Biochemist: The target is a DUF433 domain-containing protein from the Terrabacteria group.

Target sequence: MDAHPGIIFRPGPGGRRAGLPGGPDVWEVVRVLRDIEARDEAAIEKTAKLTGLAVYQARTAARYYQEFTNEVDAWIAEVDRQAEEAYPHRTAR

Starting minibinder sequence: SSKIRELLEMARNNPEKFREFVMEEIEKNGGSVNEVMKHLSELFGGDEGEKYEEYLKVHSIVYRVIKEIRREQ

Backbone model:
């Protein structure tokens, strides 16, 4: 079985970066997808609109996420953690 | 010497001006989150190596503003 058609891997500080050819990394797309209230294909279509991707590209990222959920979630968490450490939110104490 | 530091200080000290900056970036890039982040990545040194690490730091704060703008309509 092919690994994942339409996915490439780039080197990154925390390991491999799954990404779309000529496009964003999967975690960048999934971050948008996770924020959408819709489910299934409607969520993929809205993600594509919000990211400026073709629907099949957003779907490819979503399929990768389904198989490697922990990998992608860890990337998003690490990015958010780094941002919080460097640039804390203005929140109530 | 870094535009990242200026933008981060703006986000912390003048959030309304930072929001205006993000709105302008969205308009420049056709409303696309991906294109805004690519444009910012170019300003901050690209998407490889230590330049990518700087990009990661900015991504979350810019993305949060984009979400806020879209929800306020």
């Amino acid at each position: 079985m092919d690994a994942h058609p339409g996915i490439i891997f780039r080197p990154g500080p925390g390991g491999r970066r799954a990404g779309l050819p000529g496009g964003p990394d999967v975690w960048e797309v999934v971050r948008v997808l996770r924020d959408i209230e819709a489910r299934d294909e409607a969520a993929i279509e809205k993600t594509a609109k919000l990211t400026g991707l073709a629907v099949y590209q957003a779907r490819t990222a979503a399929r990768y996420y389904q198989e490697f959920t922990n990998e992608v979630d860890a990337w998003i968490a690490e990015v958010d953690r780094q941002a919080e450490e460097a640039y804390p939110h203005r929140t109530a104490r | 010497s870094s535009k990242i530091r200026e933008l981060l200080e703006m986000a912390r000290n003048n959030p309304e001006k930072f929001r205006e900056f993000v709105m302008e970036e969205i308009e420049k890039n056709g409303g696309s989150v991906n294109e805004v982040m690519k444009h910012l990545s170019e300003l901050f040194g690209g998407d490889e190596g230590e330049k990518y690490e700087e990009y990661l730091k900015v991504h979350s704060i810019v993305y949060r503003v984009i979400k806020e703008i879209r929800r306020e309509q």

Structural biologist: All the structures and binding effects we discuss are computed predictions, not laboratory measurements.

Biochemist: What happens with methionine in place of Tyr52 and glutamine in place of Tyr55, both in the binder's fourth helix?

Structural biologist: That mutant ranks worse than the starting design, which remains our reference. Two aromatic rings give way to flexible side chains, but neither design is placed reliably on the target, so I can't point to a lost contact or blame either mutation alone.

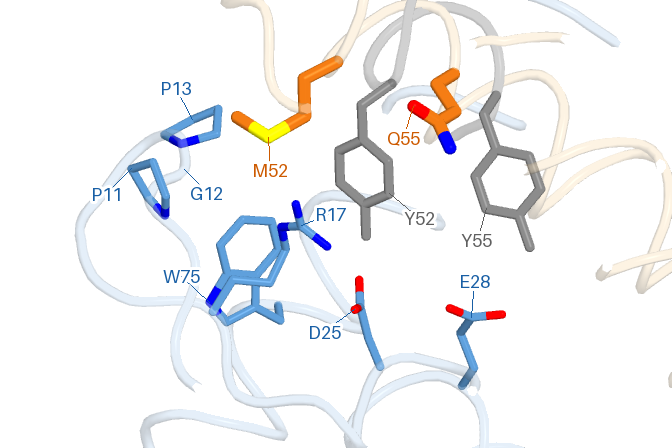
Methionine in place of Tyr52 and glutamine in place of Tyr55, with old side chains gray, new ones orange, and target residues including Pro13, Arg17, Asp25 and Glu28 blue. Only one of the repeated predictions is pictured each time, with dashes for its possible hydrogen bonds; some don't hold up in repeat predictions, and the text doesn't count them.

Biochemist: What about asparagine in place of Ser32, in a binder loop?

Structural biologist: It ranks about level with the reference and isn't kept. One small polar side chain replaces another, and the binder's position is uncertain with either.

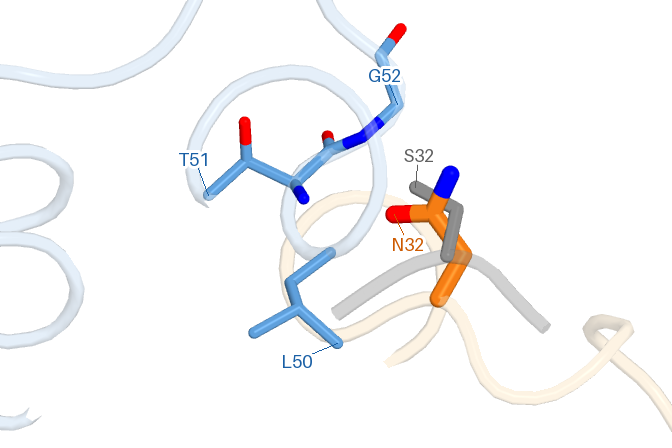
Asparagine in place of Ser32, with target residues Leu50, Thr51 and Gly52.

Biochemist: And isoleucine in place of Arg64, in the binder's fourth helix?

Structural biologist: The predicted effect is negative, so arginine stays. A long, positively charged side chain becomes a branched hydrocarbon. Charge or reach may matter here, though there is no dependable arrangement of the complex to show how.

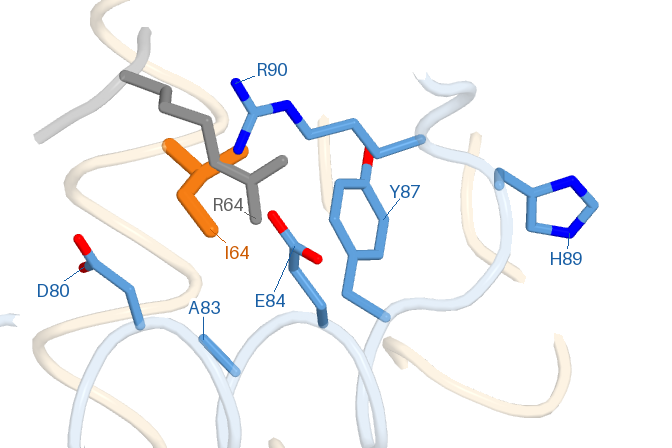
Isoleucine in place of Arg64, with target residues including Glu84, Tyr87, His89 and Arg90.

Biochemist: Suppose that helix has leucine in place of Glu50 and histidine in place of Tyr63.

Structural biologist: The pair scores below the reference and is dropped. It removes a negative charge and substitutes a smaller ring for the phenol. Neither design docks convincingly, and this comparison can't separate the two mutations.

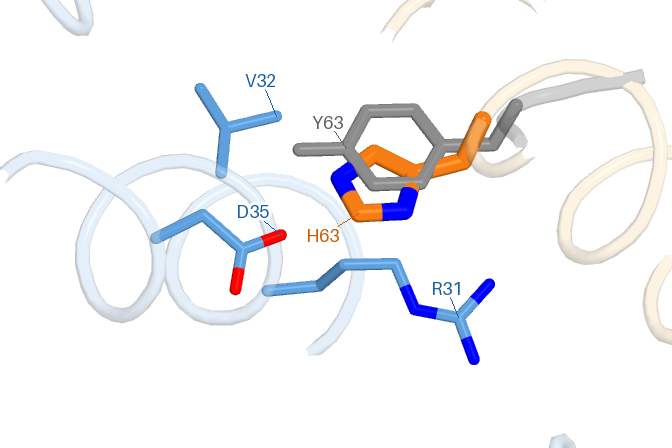
Histidine in place of Tyr63, with target residues Arg31, Val32 and Asp35.

Biochemist: How does leucine in place of Asn34 fare, in the binder's third helix?

Structural biologist: The ranking is essentially unchanged, so the reference stands. Leucine offers a nonpolar surface about the size of the amide it replaces, but the model still can't settle where the binder sits.

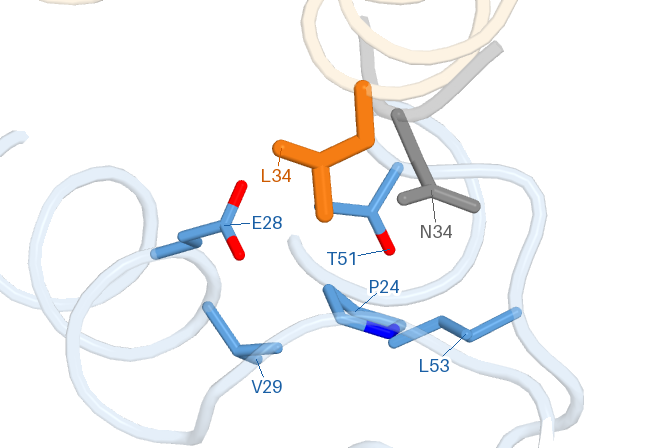
Leucine in place of Asn34, with target residues including Pro24, Glu28, Thr51 and Leu53.

Biochemist: What does valine in place of the binder's Tyr63 do on its own?

Structural biologist: It makes the design less likely to bind, by the model. Both mutants lacking this tyrosine rank worse, which suggests that its ring or hydroxyl is useful, although the placement is too uncertain to identify a partner. Tyrosine stays.

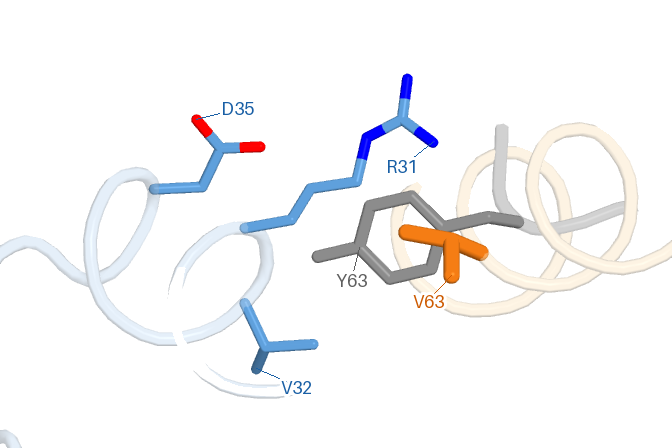
Valine in place of Tyr63, with target residues Arg31, Val32 and Asp35.

Biochemist: And asparagine in place of Arg70, near the end of the binder's fourth helix?

Structural biologist: The predicted effect is neutral, and the mutation isn't carried forward. Shortening the side chain and removing its charge leaves the docking as unresolved as before.

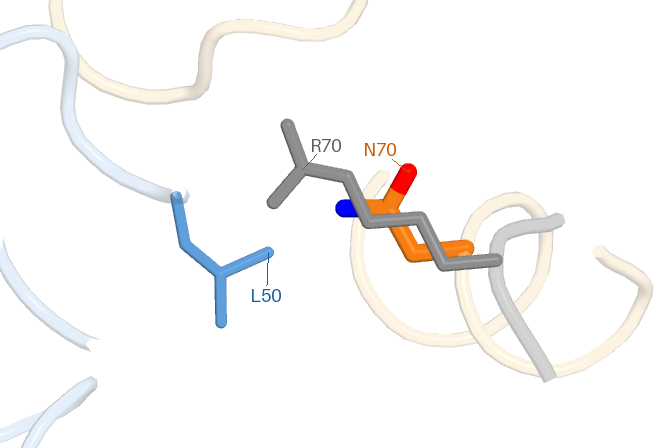
Asparagine in place of Arg70, with target residue Leu50.

Biochemist: What if the binder combines histidine in place of Tyr63 with lysine in place of Arg70?

Structural biologist: That ranks worse, so neither is kept. There are no trustworthy contacts to compare. Since lysine preserves the charge and position 70 tolerates asparagine, I suspect the loss of tyrosine, but no mutant isolates the histidine.

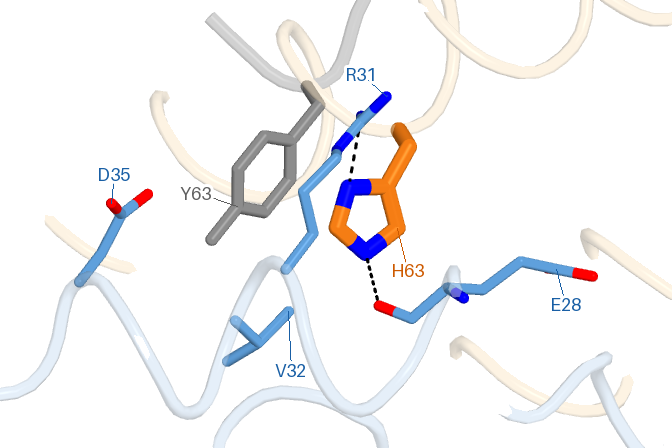
Histidine in place of Tyr63, with target residues Glu28, Arg31, Val32 and Asp35.

Biochemist: How about valine in place of Ile61, in the same helix?

Structural biologist: It scores about the same as the reference, which keeps isoleucine. Valine is one carbon smaller and makes no consistent contact with the target, so the contacts tell us little.

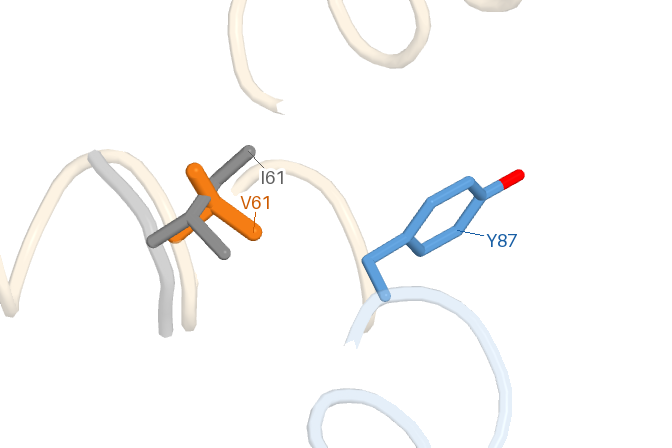
Valine in place of Ile61, with target residue Tyr87.

Biochemist: And lysine in place of the binder's Arg64?

Structural biologist: The ranking hardly moves, and arginine remains. The reference has no reliable contacts to compare, but the lysine forms a salt bridge with target Glu84 and rests against target Tyr87. As lysine is tolerated where isoleucine is not, I infer that a long, positive side chain suits this position.

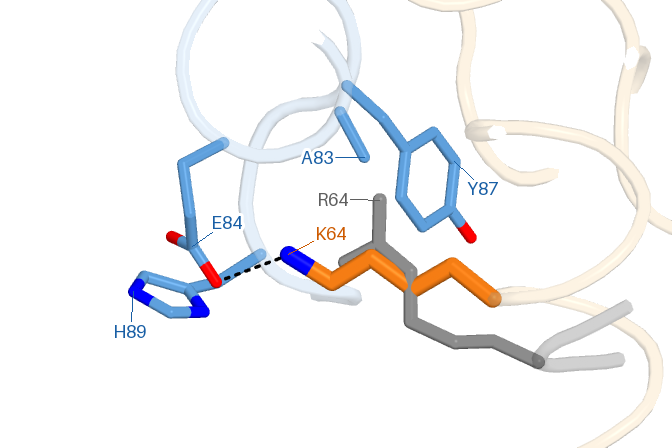
Lysine in place of Arg64, with target residues Ala83, Glu84, Tyr87 and His89.

Biochemist: What comes of valine in place of Leu56, also in the fourth helix?

Structural biologist: This mutant ranks better and becomes the reference. Where the leucine design has no settled position, the valine now nestles against target Trp27 and Val79. Both side chains are hydrophobic, so shape is a plausible explanation: the shorter one may let the helix sit more closely against that nonpolar patch.

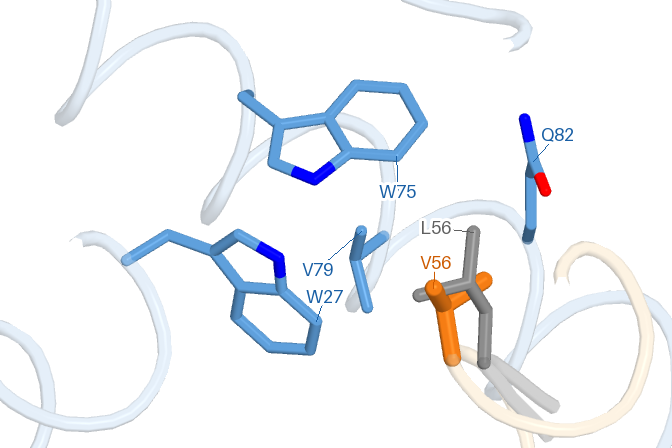
Valine in place of Leu56, with target residues Trp27, Trp75, Val79 and Gln82.

Biochemist: With that in hand, what does isoleucine in place of Val33 do, in the binder's third helix?

Structural biologist: The predicted effect is positive, and it joins the reference. Val33 makes a backbone-to-backbone hydrogen bond with target Leu50, whereas isoleucine only grazes target Val32, Leu50 and Thr51. Meanwhile, binder Asn34 gains a backbone-to-backbone hydrogen bond with target Thr51, and binder Tyr52 meets target Trp75. The benefit may come from a small repositioning more than from isoleucine's own contacts.

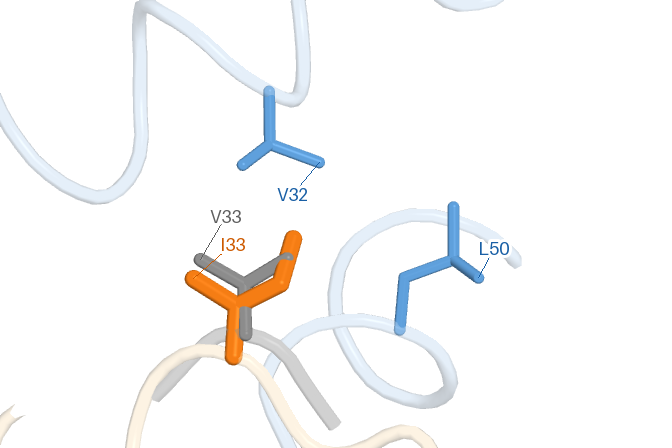
Isoleucine in place of Val33, with target residues Val32 and Leu50.

Biochemist: What about leucine in place of Lys57, in the binder's fourth helix?

Structural biologist: It scores above the reference and is carried forward. Lysine lies against target Gln82, Ala83 and Tyr87, while leucine retains only Gln82 here. The contact between binder Tyr52 and target Trp75 also disappears, as do hydrogen bonds from binder His59 to target Glu28 and binder Ser60 to target Asp80. The contacts don't explain the gain. Perhaps an uncharged, helix-favoring residue is easier to accommodate against this target helix.

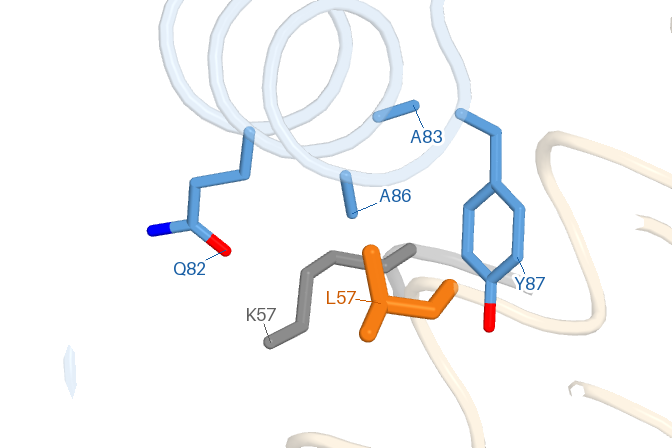
Leucine in place of Lys57, with target residues Gln82, Ala83, Ala86 and Tyr87.

Biochemist: Now take tryptophan in place of Met10, in the binder's first helix, together with leucine in place of Asn34.

Structural biologist: By the model, that mutant is more likely to bind, so both mutations enter the reference. Position 10 has no regular target partner before or after. Asn34 touches target Pro24 and has its backbone bond to Thr51. Leucine gives up that bond but fits against target Pro24, Glu28, Thr51 and Leu53, a patch with plenty of nonpolar surface.

Other contacts shift too. Binder Ala11 takes over from Leu8 and Arg12 against target Tyr87, while target His89 gains a hydrogen bond from the backbone of binder Arg12 and a contact with binder Pro15. Binder Asp47 loses its salt bridge to target Arg10. Leucine alone is neutral in the starting design, so the gain could depend on tryptophan, on the mutations already kept, or on both.

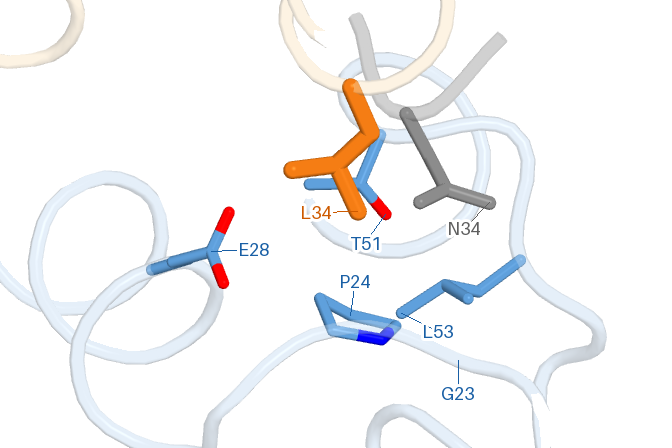
Leucine in place of Asn34, with target residues including Pro24, Glu28, Thr51 and Leu53.

Biochemist: How does isoleucine in place of the binder's Arg64 behave in this background?

Structural biologist: It ranks far worse and is discarded. Arginine forms a salt bridge with target Glu84, hydrogen-bonds to the backbone of target Tyr87 and His89, and lies along target Arg90 despite their like charges. Isoleucine just leans on His89. The contacts of binder Ala11 with Tyr87 and binder Arg12 with His89 vanish, along with a salt bridge from binder Glu48 to target Arg17. Arginine appears to be a polar anchor that a short hydrocarbon cannot replace.

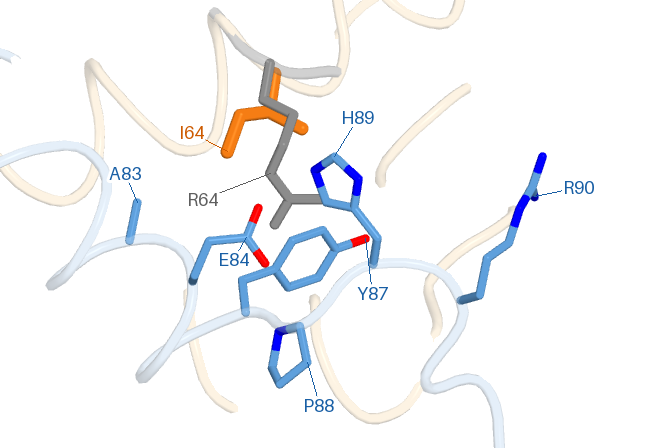
Isoleucine in place of Arg64, with target residues including Glu84, Tyr87, His89 and Arg90.

Biochemist: And lysine in place of Met23, in the binder's second helix?

Structural biologist: It ranks on a par with the reference and isn't adopted. Neither side chain consistently reaches the target, which may be why the charge is tolerated. Binder Glu53 picks up a contact with target Pro13, while binder Ser32 stops packing against target Thr51 and binder Glu48 loses its salt bridge to target Arg17.

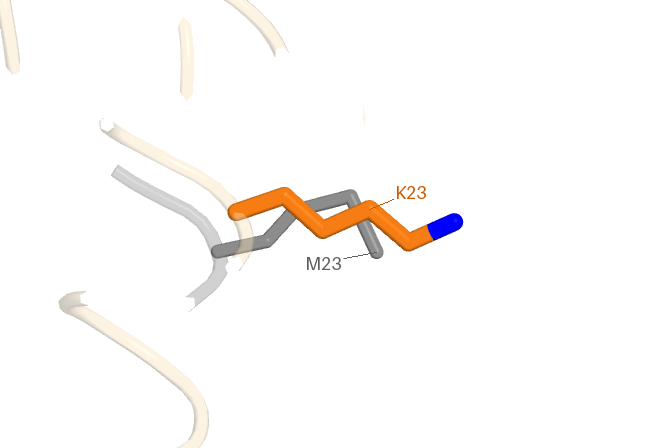
Lysine in place of Met23, with no target residue near enough to be drawn.

Biochemist: What about tyrosine in place of Arg19, in that same helix?

Structural biologist: There is no appreciable predicted effect, so arginine stays. It only brushes target Thr91, and the tyrosine makes fuller contact there, but binder Ser32 again loses its packing with target Thr51. The two changes may offset each other, or both may matter little.

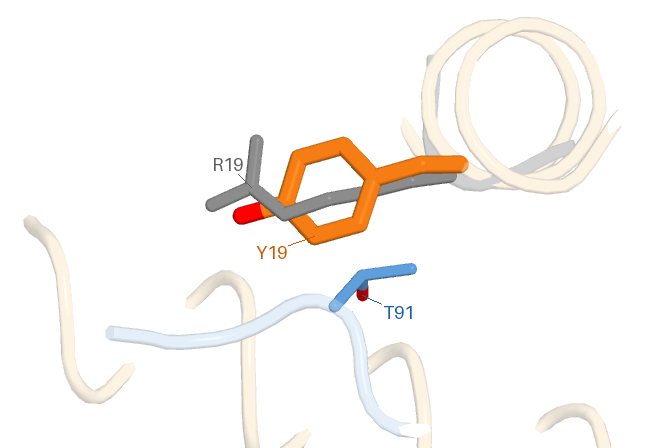
Tyrosine in place of Arg19, with target residue Thr91.

Biochemist: Which design comes out best overall?

Structural biologist: The one with tryptophan in place of Met10, isoleucine in place of Val33, leucine in place of Asn34, valine in place of Leu56 and leucine in place of Lys57. It ranks far better than the start, with moderate confidence in its predicted interface.

Its sequence is: SSKIRELLEWARNNPEKFREFVMEEIEKNGGSILEVMKHLSELFGGDEGEKYEEYVLVHSIVYRVIKEIRREQ

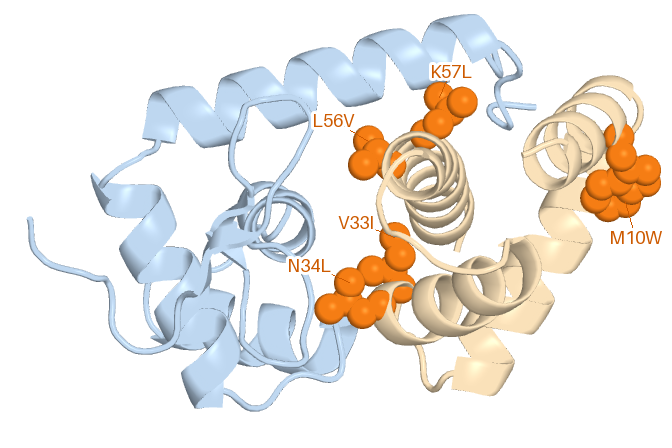
The whole final complex, with the target pale blue, the binder pale orange, and side chains that differ from the start as orange spheres.

Biochemist: So what does this target want from a binder?

Structural biologist: The predictions favor an interface carried mainly by the binder's fourth helix. Its nonpolar part has a compact Val56 against target Trp27, Trp75 and Val79, and Leu57, which in the final model reaches target Gln82, Ala83 and Ala86. Binder Ile61, Ala11 and Phe18 gather around target Tyr87. In the third helix, isoleucine is favored at 33, and Leu34 covers the patch around target Leu53, though its benefit appears only in combination.

The polar part calls for a long, positive side chain at binder position 64, facing target Glu84, and tyrosine at 63, which hydrogen-bonds to target Asp35 and the backbone of target Arg31. Binder Tyr52 hydrogen-bonds to target Asp25 and Trp27, and binder Tyr55 to target Glu28. Binder His59, Ser60, Lys67 and Glu68 add polar contacts whose importance no mutant tests.

The predictions argue against isoleucine at 64, smaller residues at 63, and replacing Tyr52 and Tyr55 together. They favor keeping those polar contacts while adjusting the size and shape of the hydrophobic side chains beside them.